Mutations of a minibinder against a Mesorhizobium DUF4142 domain-containing protein

Target, a DUF4142 domain-containing protein from an unclassified Mesorhizobium (possibly one domain of it): MASLCRCHCRQKLTGVEFDLAYISGQIVDHQKTVQLLEWEIGSGQDPDVQHFASDILPAVLEHLQMARDVRSKLVNPALADASGQSKK

Starting binder, 77 residues: QRYTIEDIESPAFDGLPVATQRAIFNRVIDQLMADGELSDAVYLRLLRQRERRFPPDFDPRTLEAIRRLIAKLEAAQ

Structure prediction before any mutation:
């Protein structure tokens, strides 16, 4: 088994832990892309790049939100809905 | 060389050559995101700066999307 403390927490991830690490990486990658696109639109001064960035930015924002929604469900699963019923 | 979010918010930043602005902005984003995604508070600061600088006649759909995000993050604060 790889070292339990390699980079302090790098060990073999289980199902939910693996999915959470994956989606968190996707969120970071999309968020960096959003920052760069928004900067080019507002400040970049190249109209062709500005139009290209403006054309793709809505899809990147949508994918970022979808990734955040997936992460939210992993951290706080449909158990929020089930937890209300468990009091019966 | 480290830069901060305050450096890109400074009026002096707006006077730099565009290529220099891009390089500094990219550096700040890399620094802010070194440990993961931006906090909501930091992202809101960047979005407010972006909204202020957004070309007014350029793309109303994108400006509306930015404004919607600002409102969502403010409501979550």
């Amino acid at each position: 088994m790889a070292s339990l403390c390699r980079c302090h927490c790098r060990q073999k991830l289980t199902g939910v832990e693996f999915d959470l690490a994956y989606i968190s990486g996707q969120i970071v990658d999309h968020q960096k892309t959003v920052q760069l696109l928004e900067w080019e639109i507002g400040s970049g001064q190249d109209p062709d790049v500005q139009h290209f960035a403006s054309d793709i930015l809505p899809a990147v924002l949508e994918h970022l939100q979808m990734a955040r929604d997936v992460r939210s469900k992993l951290v706080n699963p449909a158990l929020a809905d089930a937890s209300g019923q468990s009091k019966k | 060389q480290r830069y901060t979010i305050e450096d890109i918010e400074s009026p002096a930043f707006d006077g730099l050559p565009v290529a220099t602005q891009r390089a500094i902005f990219n550096r700040v984003i890399d620094q802010l995101m070194a440990d993961g995604e931006l906090s909501d508070a930091v992202y809101l600061r960047l979005l407010r700066q972006r909204e202020r600088r957004f070309p007014p006649d350029f793309d109303p759909r994108t400006l509306e999307a930015i404004r919607r995000l600002i409102a969502k993050l403010e409501a979550a604060q």

The site was largely helical, comprising a target stretch from Val28 to Ser43, the loop residue Gln45, and a second stretch from Ser54 to Arg71. The binder met it with helices 3, 4 and 5 and the adjoining loops. All structures and changes in binding were predicted computationally, and none was confirmed by measurement. Each variant was made from, and compared with, the working design, the best binder up to that point.

1. Binding after Phe25 to Val, Met33 to Phe and Ser39 to Asp was predicted to deteriorate sharply. Binder Phe25 had packed against target Gln35 and Trp39, and binder Met33 against target Val28, Gln31 and Lys32, while binder Ser39 had no stable contact. The variant could not be placed with confidence. Valine's shorter reach or the rigid ring at position 33 may have spoiled the fit, but the effects were not separable.

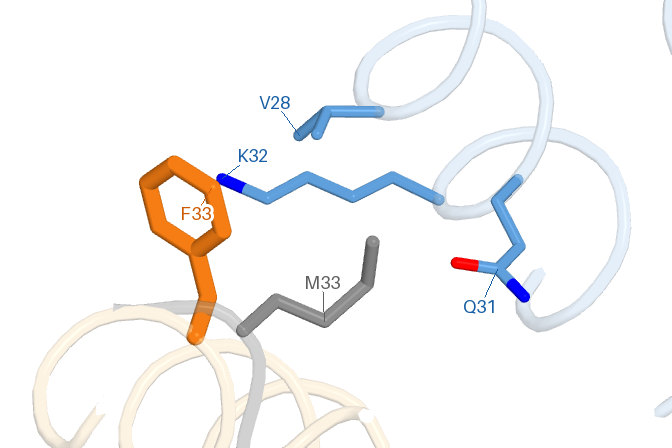
Met33 to Phe, overlaid on the earlier pose beside target Val28, Gln31 and Lys32, with the old side chain gray, the new one orange and target residues blue. These views use one predicted model apiece and draw its polar contacts as dashes; only those that persist from model to model count as bonds in the text.

2. The computed binding call for Lys72 to Arg was essentially no change. The lysine in helix 5 had only grazed target Gln65, whereas the arginine packed against it and formed a hydrogen bond. Small contacts came and went elsewhere. An exposed hydrogen bond often does little more than replace one to water, which may explain the result. The starting binder remained the working design.

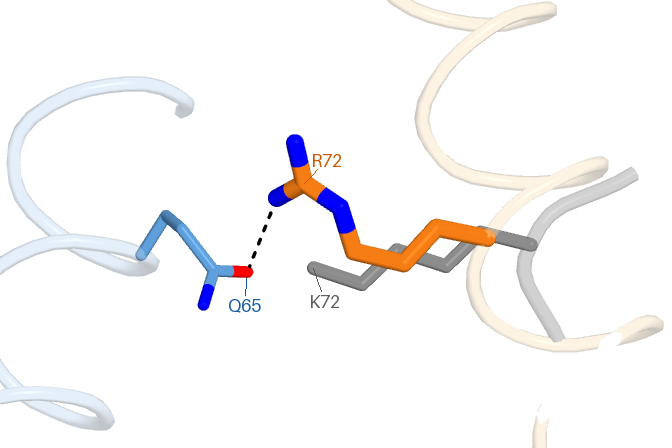
Lys72 to Arg, with target Gln65.

3. With Leu46 to Gly, the modelled association seemed to weaken greatly. The leucine in helix 4 had rested on target Gln35, and no reliable pose emerged without it. Glycine removes the side chain and favors helices poorly, so both packing and helix stability probably suffered.

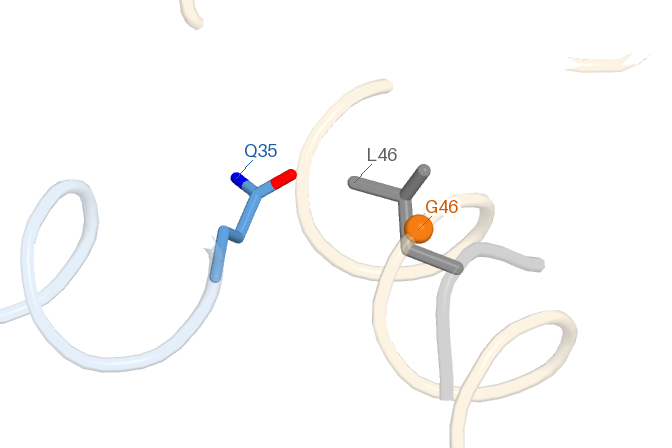
Leu46 to Gly, with target Gln35.

4. Predicted binding after Gln21 to Leu, Met33 to Tyr and Glu37 to Leu deteriorated severely, leaving the pose uncertain. Binder Gln21 had only brushed target Trp39, but binder Glu37 had packed on target Ile27 and formed salt bridges with target Arg68 and Arg71. Leucine cannot pair with those charges, and position 33 again carried a ring in place of flexible methionine. Either could have contributed.

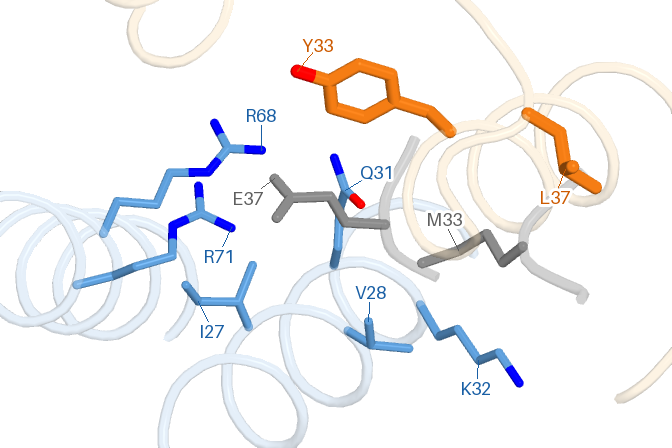
Glu37 to Leu and Met33 to Tyr, overlaid on the earlier pose near target Ile27, Val28, Gln31, Lys32, Arg68 and Arg71.

5. The predicted call for Asn26 to Asp was a gain. Both residues, in helix 3, made only marginal contact with target Leu36, so local contacts did not explain it. Elsewhere, binder Phe13 gained packing on target Trp39, binder Phe54 on target Glu38, and binder Thr62 a hydrogen bond to the backbone of target Ser54. The added charge may have acted indirectly. This variant became the working design.

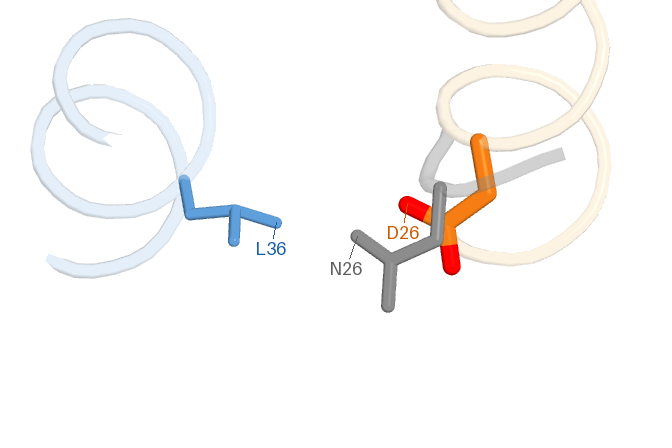
Asn26 to Asp, with target Leu36.

6. With Leu47 to Ile, the association seemed to deteriorate in the prediction. The leucine in helix 4 had grazed target Glu38, and the isoleucine grazed both Glu38 and Gln35. Binder Glu37 lost its contacts with target Ile27, Arg68 and Arg71, while binder Asp40 picked up Arg71 and binder Tyr43 engaged target Gln35. This exchange gave no clear explanation, although isoleucine's branching close to the backbone may have suited the helix less well.

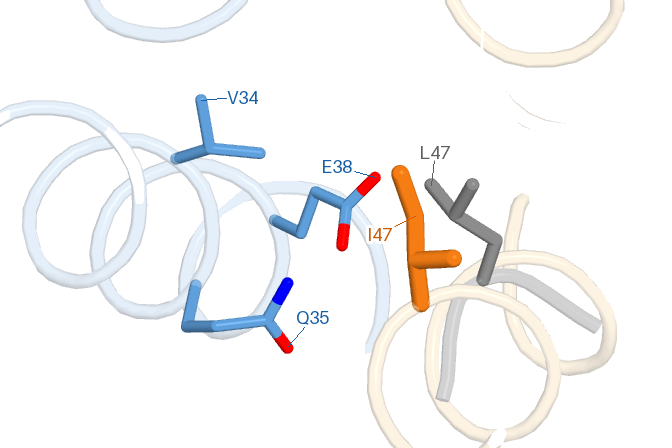
Leu47 to Ile, with target Val34, Gln35 and Glu38.

7. Binding after Arg22 to Met, Asp40 to Trp and Leu47 to Phe was computed to fall steeply, with no dependable pose. Binder Arg22 had lain against target Trp39 and paired with target Glu40, and binder Asp40 had paired with target Arg68. Binder Leu47 had been peripheral. Removing two salt bridges while adding two large rings offered several possible causes.

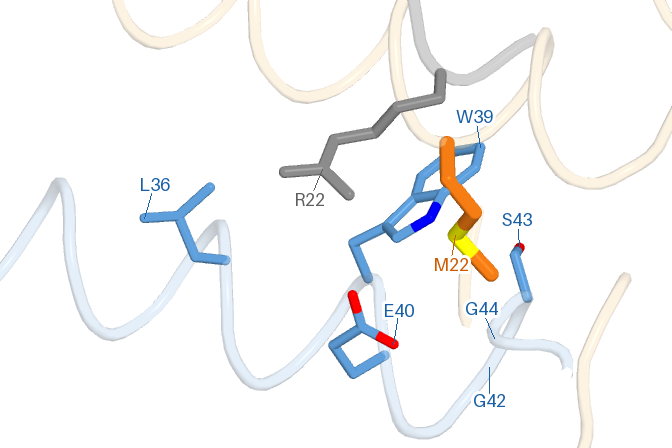
Arg22 to Met, overlaid on the earlier pose near target Leu36, Trp39, Glu40 and Ser43.

8. The computed call for Gly36 to Ala, Phe54 to Arg and Ile66 to Leu was a large loss. Binder loop residue Phe54 had covered target Glu38, Ile41 and Gly42, whereas the arginine made no lasting contact. Binder Ile66 had packed on target Glu38, Leu57 and Leu61, whereas the leucine only skimmed Leu61. Position 36 lost a faint contact with target Val28. The pose shifted, and binder Phe13, Val18 and Phe25 also lost packing. Reduced nonpolar contact was a plausible cause, though no mutation was isolated.

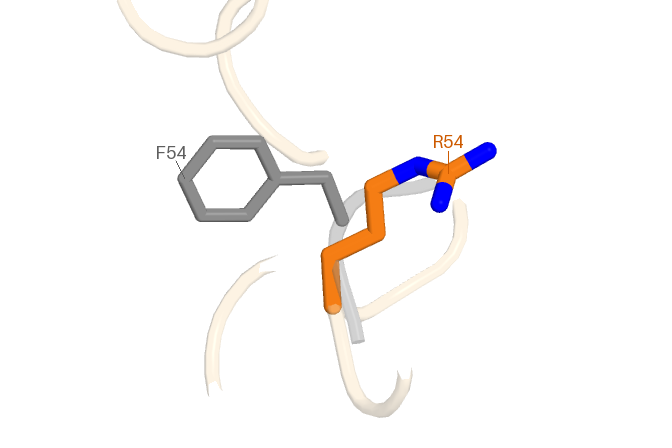
Phe54 to Arg, with the old binder overlaid on the new pose and no target residue near enough to draw.

9. With Glu37 to Ser, the predicted association weakened markedly. The loop glutamate had reached target Ile27, Arg68 and Arg71, and the short, neutral serine kept no consistent contact. This suggested that the binder benefited from acidic side chains near the two target arginines.

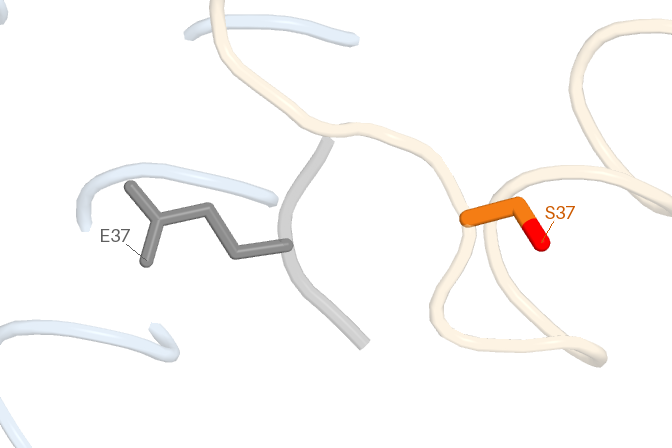
Glu37 to Ser, with the old binder overlaid on the new pose and no target residue near enough to draw.

10. Modelled binding after Asp26 to Lys, Leu46 to Asn and Thr62 to Gln deteriorated greatly, and the binder had no convincing placement. Binder Thr62, in helix 5, had hydrogen-bonded to the side chain and backbone of target Ser54 and packed on target Leu57 and Pro58, an arrangement that the longer glutamine might not reproduce. The variant also reversed the charge at position 26 and set a polar residue where leucine had met target Gln35. Any of the three could have been responsible.

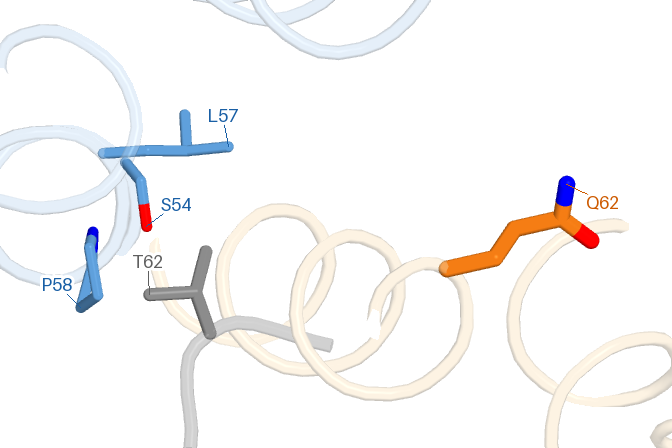
Thr62 to Gln, overlaid on the earlier pose beside target Ser54, Leu57 and Pro58.

11. The predicted call for Met33 to Leu, Tyr43 to Phe and Phe58 to Tyr was a gain. In helix 4, binder Tyr43 had packed only on target Leu64, while the phenylalanine also reached target Gln31, Val34 and Gln35, perhaps because a ring without a hydroxyl is easier to bury. Binder loop residue Tyr58 kept the packing on target Ile41 and Ser54 and added a hydrogen bond to Ser54. Binder Leu33 retained target Lys32 but not Val28. Binder Glu37 lost its target contacts as binder Asp40 added a salt bridge to target Arg71. A similar handover had accompanied the loss in variant 6, so it did not by itself decide the outcome. No single mutation could be credited, and all three entered the working design.

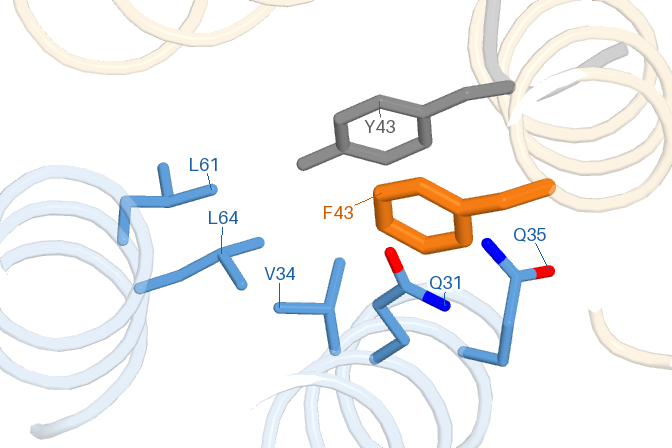
Tyr43 to Phe, with target Gln31, Val34, Gln35, Leu61 and Leu64.

12. With Asp40 to Ile, the association appeared far weaker in the model, and no pose was well defined. The aspartate in helix 4 had by then held the salt bridges to both target Arg68 and Arg71. Isoleucine probably left these charges without a partner, consistent with the loss when tryptophan occupied this position in variant 7.

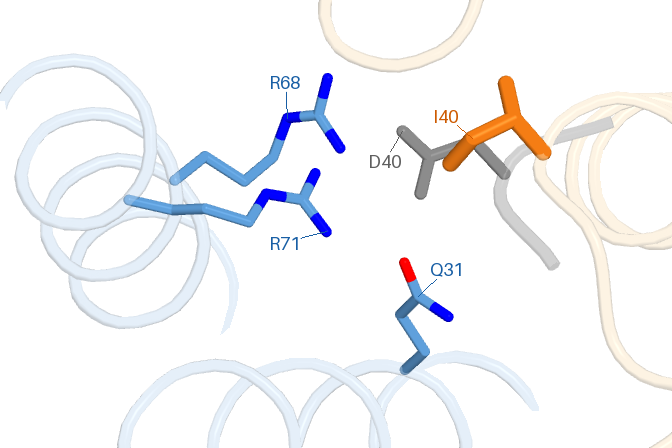
Asp40 to Ile, overlaid on the earlier pose beside target Gln31, Arg68 and Arg71.

13. Binding after Arg22 to Trp was predicted to deteriorate strongly. The arginine in helix 3 had packed on target Trp39 and paired with target Glu40, whereas the tryptophan lay against target Gly25 and Asp29 in a different pose. Arginine's combination of a long packing surface and a positive tip apparently helped to fix the binder's position.

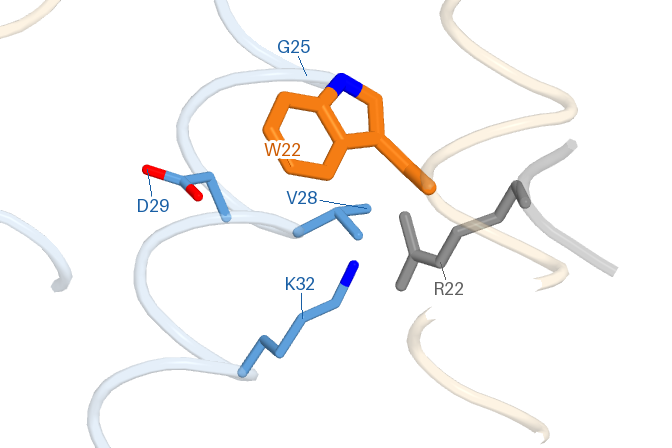
Arg22 to Trp, with the old binder overlaid on the new pose near target Gly25, Val28, Asp29 and Lys32.

14. The computed call for Phe25 to Ile, Phe43 to Ile and Tyr58 to Met was a heavy loss, without a trustworthy pose. The three binder rings had covered target Gln35 and Trp39, the patch from target Gln31 to Gln35 together with Leu64, and target Ile41 and Ser54, respectively. The replacements were all nonpolar, suggesting that ring shape or the tyrosine hydrogen bond mattered at one or more of these positions.

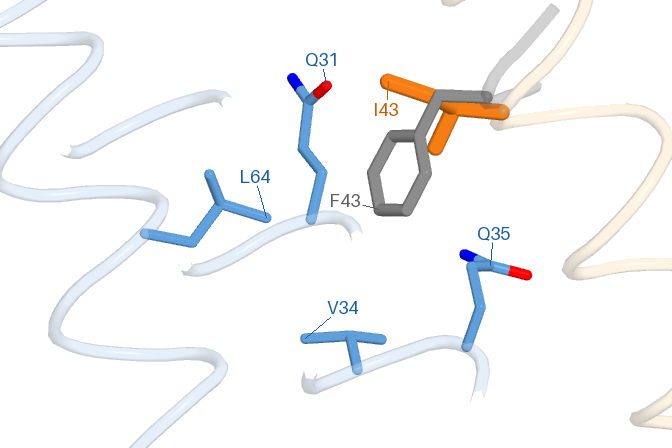
Phe43 to Ile, with target Gln31, Val34, Gln35 and Leu64.

15. With Lys72 to Ala, the predicted association seemed to improve. In the working design the lysine had packed on and hydrogen-bonded to target Gln65, while the alanine merely grazed target Arg68. Binder Val18 gained packing on target Trp39 as binder Phe13 and Gln21 lost theirs. The contacts did not account for the gain. Alanine may have stabilized helix 5 or removed repulsion from target Arg68, which would fit the lack of benefit from arginine in variant 2. The mutation was carried forward.

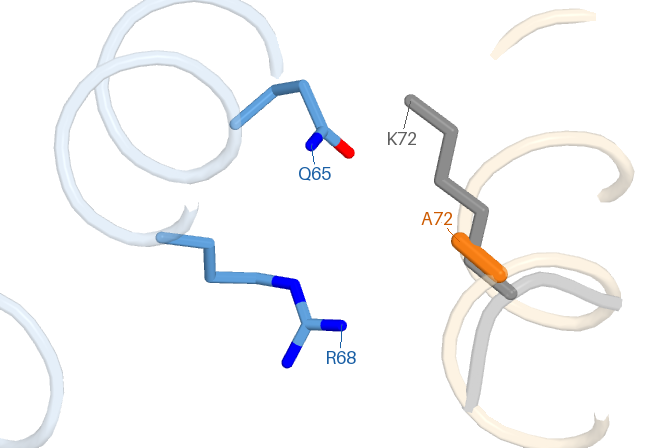
Lys72 to Ala, with target Gln65 and Arg68.

16. Binding after Phe25 to Met, Leu33 to Ile and Ala72 to Leu was predicted to deteriorate. Binder Met25 kept target Trp39 but lost Gln35, binder Ile33 added target Val28 to Lys32, and binder Leu72 only brushed target Gln65 and Arg68. Binder Ile29 and Asp30 gained contacts with target Lys32, while binder Leu38 and Leu73 lost packing on target Gln31 and Arg68, respectively. Reduced coverage of the two glutamines may have outweighed the additions, but no one mutation could be blamed.

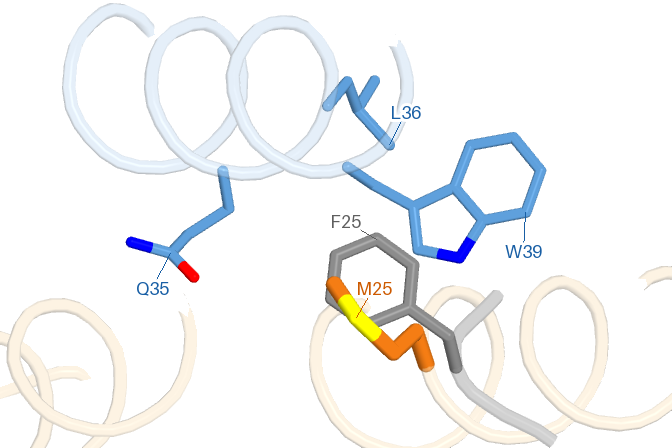
Phe25 to Met, with target Gln35, Leu36 and Trp39.

17. The modelled call for Ile29 to Tyr was a large loss. The isoleucine in helix 3 had packed on target Gln35. The tyrosine did so too, and also packed on target Lys32 and hydrogen-bonded to its backbone. Binder Leu33, however, lost target Lys32, and binder Val18 moved from target Trp39 and Gln45 to Ser43. The bulky ring probably displaced its helix, at a cost that new contacts, including a salt bridge from binder Asp30 to target Lys32, did not repay.

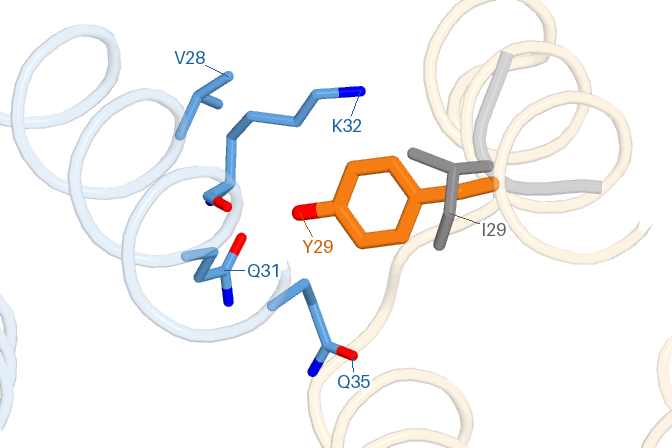
Ile29 to Tyr, with the old binder overlaid on the new pose beside target Val28, Gln31, Lys32 and Gln35.

18. With Arg22 to Val, Leu47 to Ala and Leu73 to Gln, the computed association fell off sharply and the pose was unresolved. Binder Leu47 had lightly touched target Val34, Gln35 and Glu38, and binder Leu73 had packed on target Arg68. Valine at position 22 could not pair with target Glu40, a plausible contributor given variant 13, although the leucine replacements may also have mattered.

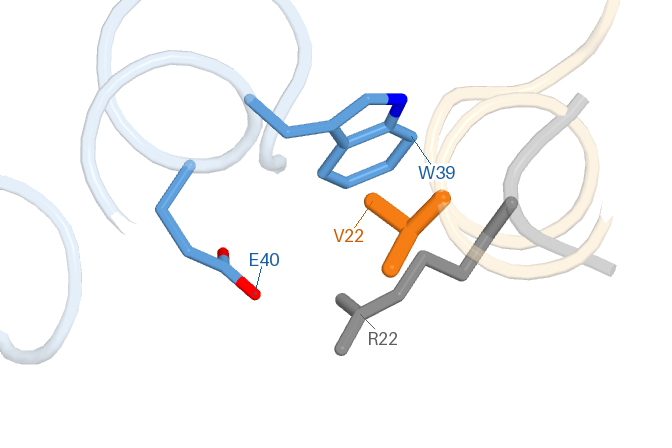
Arg22 to Val, overlaid on the earlier pose beside target Trp39 and Glu40.

19. Predicted binding after Leu46 to Pro deteriorated drastically, and no credible complex was obtained. Proline lacks the backbone hydrogen that a helix needs, so it probably distorted helix 4 as well as removing leucine's packing on target Gln35.

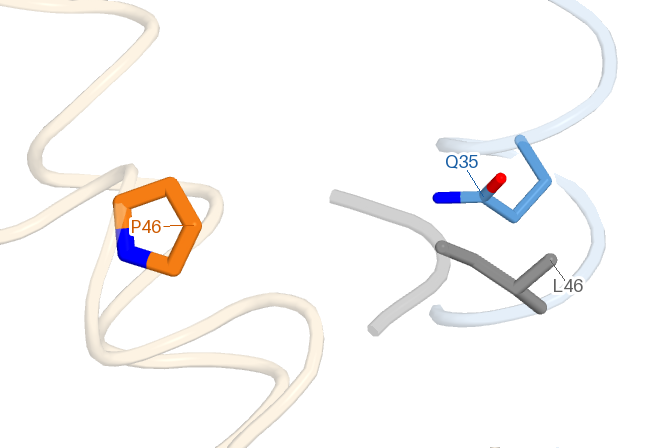
Leu46 to Pro, overlaid on the earlier pose beside target Gln35.

The best design overall was variant 15, carrying Asn26 to Asp, Met33 to Leu, Tyr43 to Phe, Phe58 to Tyr and Lys72 to Ala. It was predicted to bind far better than the starting binder, with a confidently modelled interface.

Final binder: QRYTIEDIESPAFDGLPVATQRAIFDRVIDQLLADGELSDAVFLRLLRQRERRFPPDYDPRTLEAIRRLIAALEAAQ

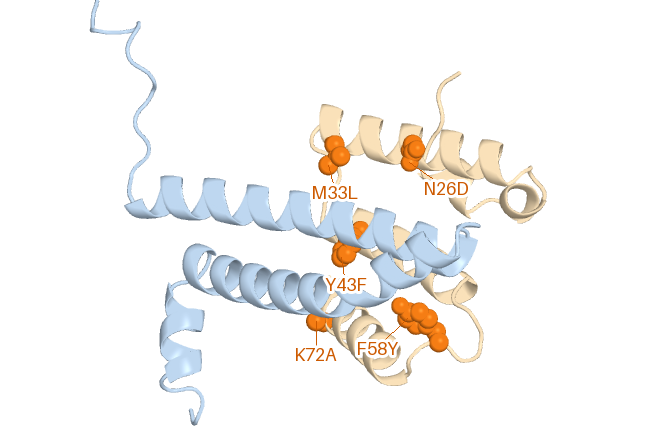
The whole final complex, with the target pale blue, the binder pale orange and the side chains that differ from the start as orange spheres.

The predictions favored a nonpolar center around target Gln35 and Trp39, formed by binder Phe25, Ile29, Phe43 and Leu46, with binder Leu33 and Leu38 alongside at target Lys32 and Gln31. Positions 25 and 43 appeared to suit aromatic rings, and positions 29 and 46 medium-sized aliphatic side chains. Binder Phe54 and Tyr58 covered target Ile41, and binder Ile66 met target Leu61. The preferences at 25, 33, 43, 54, 58 and 66 rested only on combined mutations.

Around this center, the predictions favored matched charges: arginine at binder position 22 for target Trp39 and Glu40, and aspartate at binder position 40, with Glu37 retained nearby, for target Arg68 and Arg71. At the binder's margins they favored aspartate at 26 and alanine at 72. They argued against neutralizing the charges at 22, 37 or 40, placing glycine or proline at 46, and crowding position 29 with a large ring, even one that added a hydrogen bond.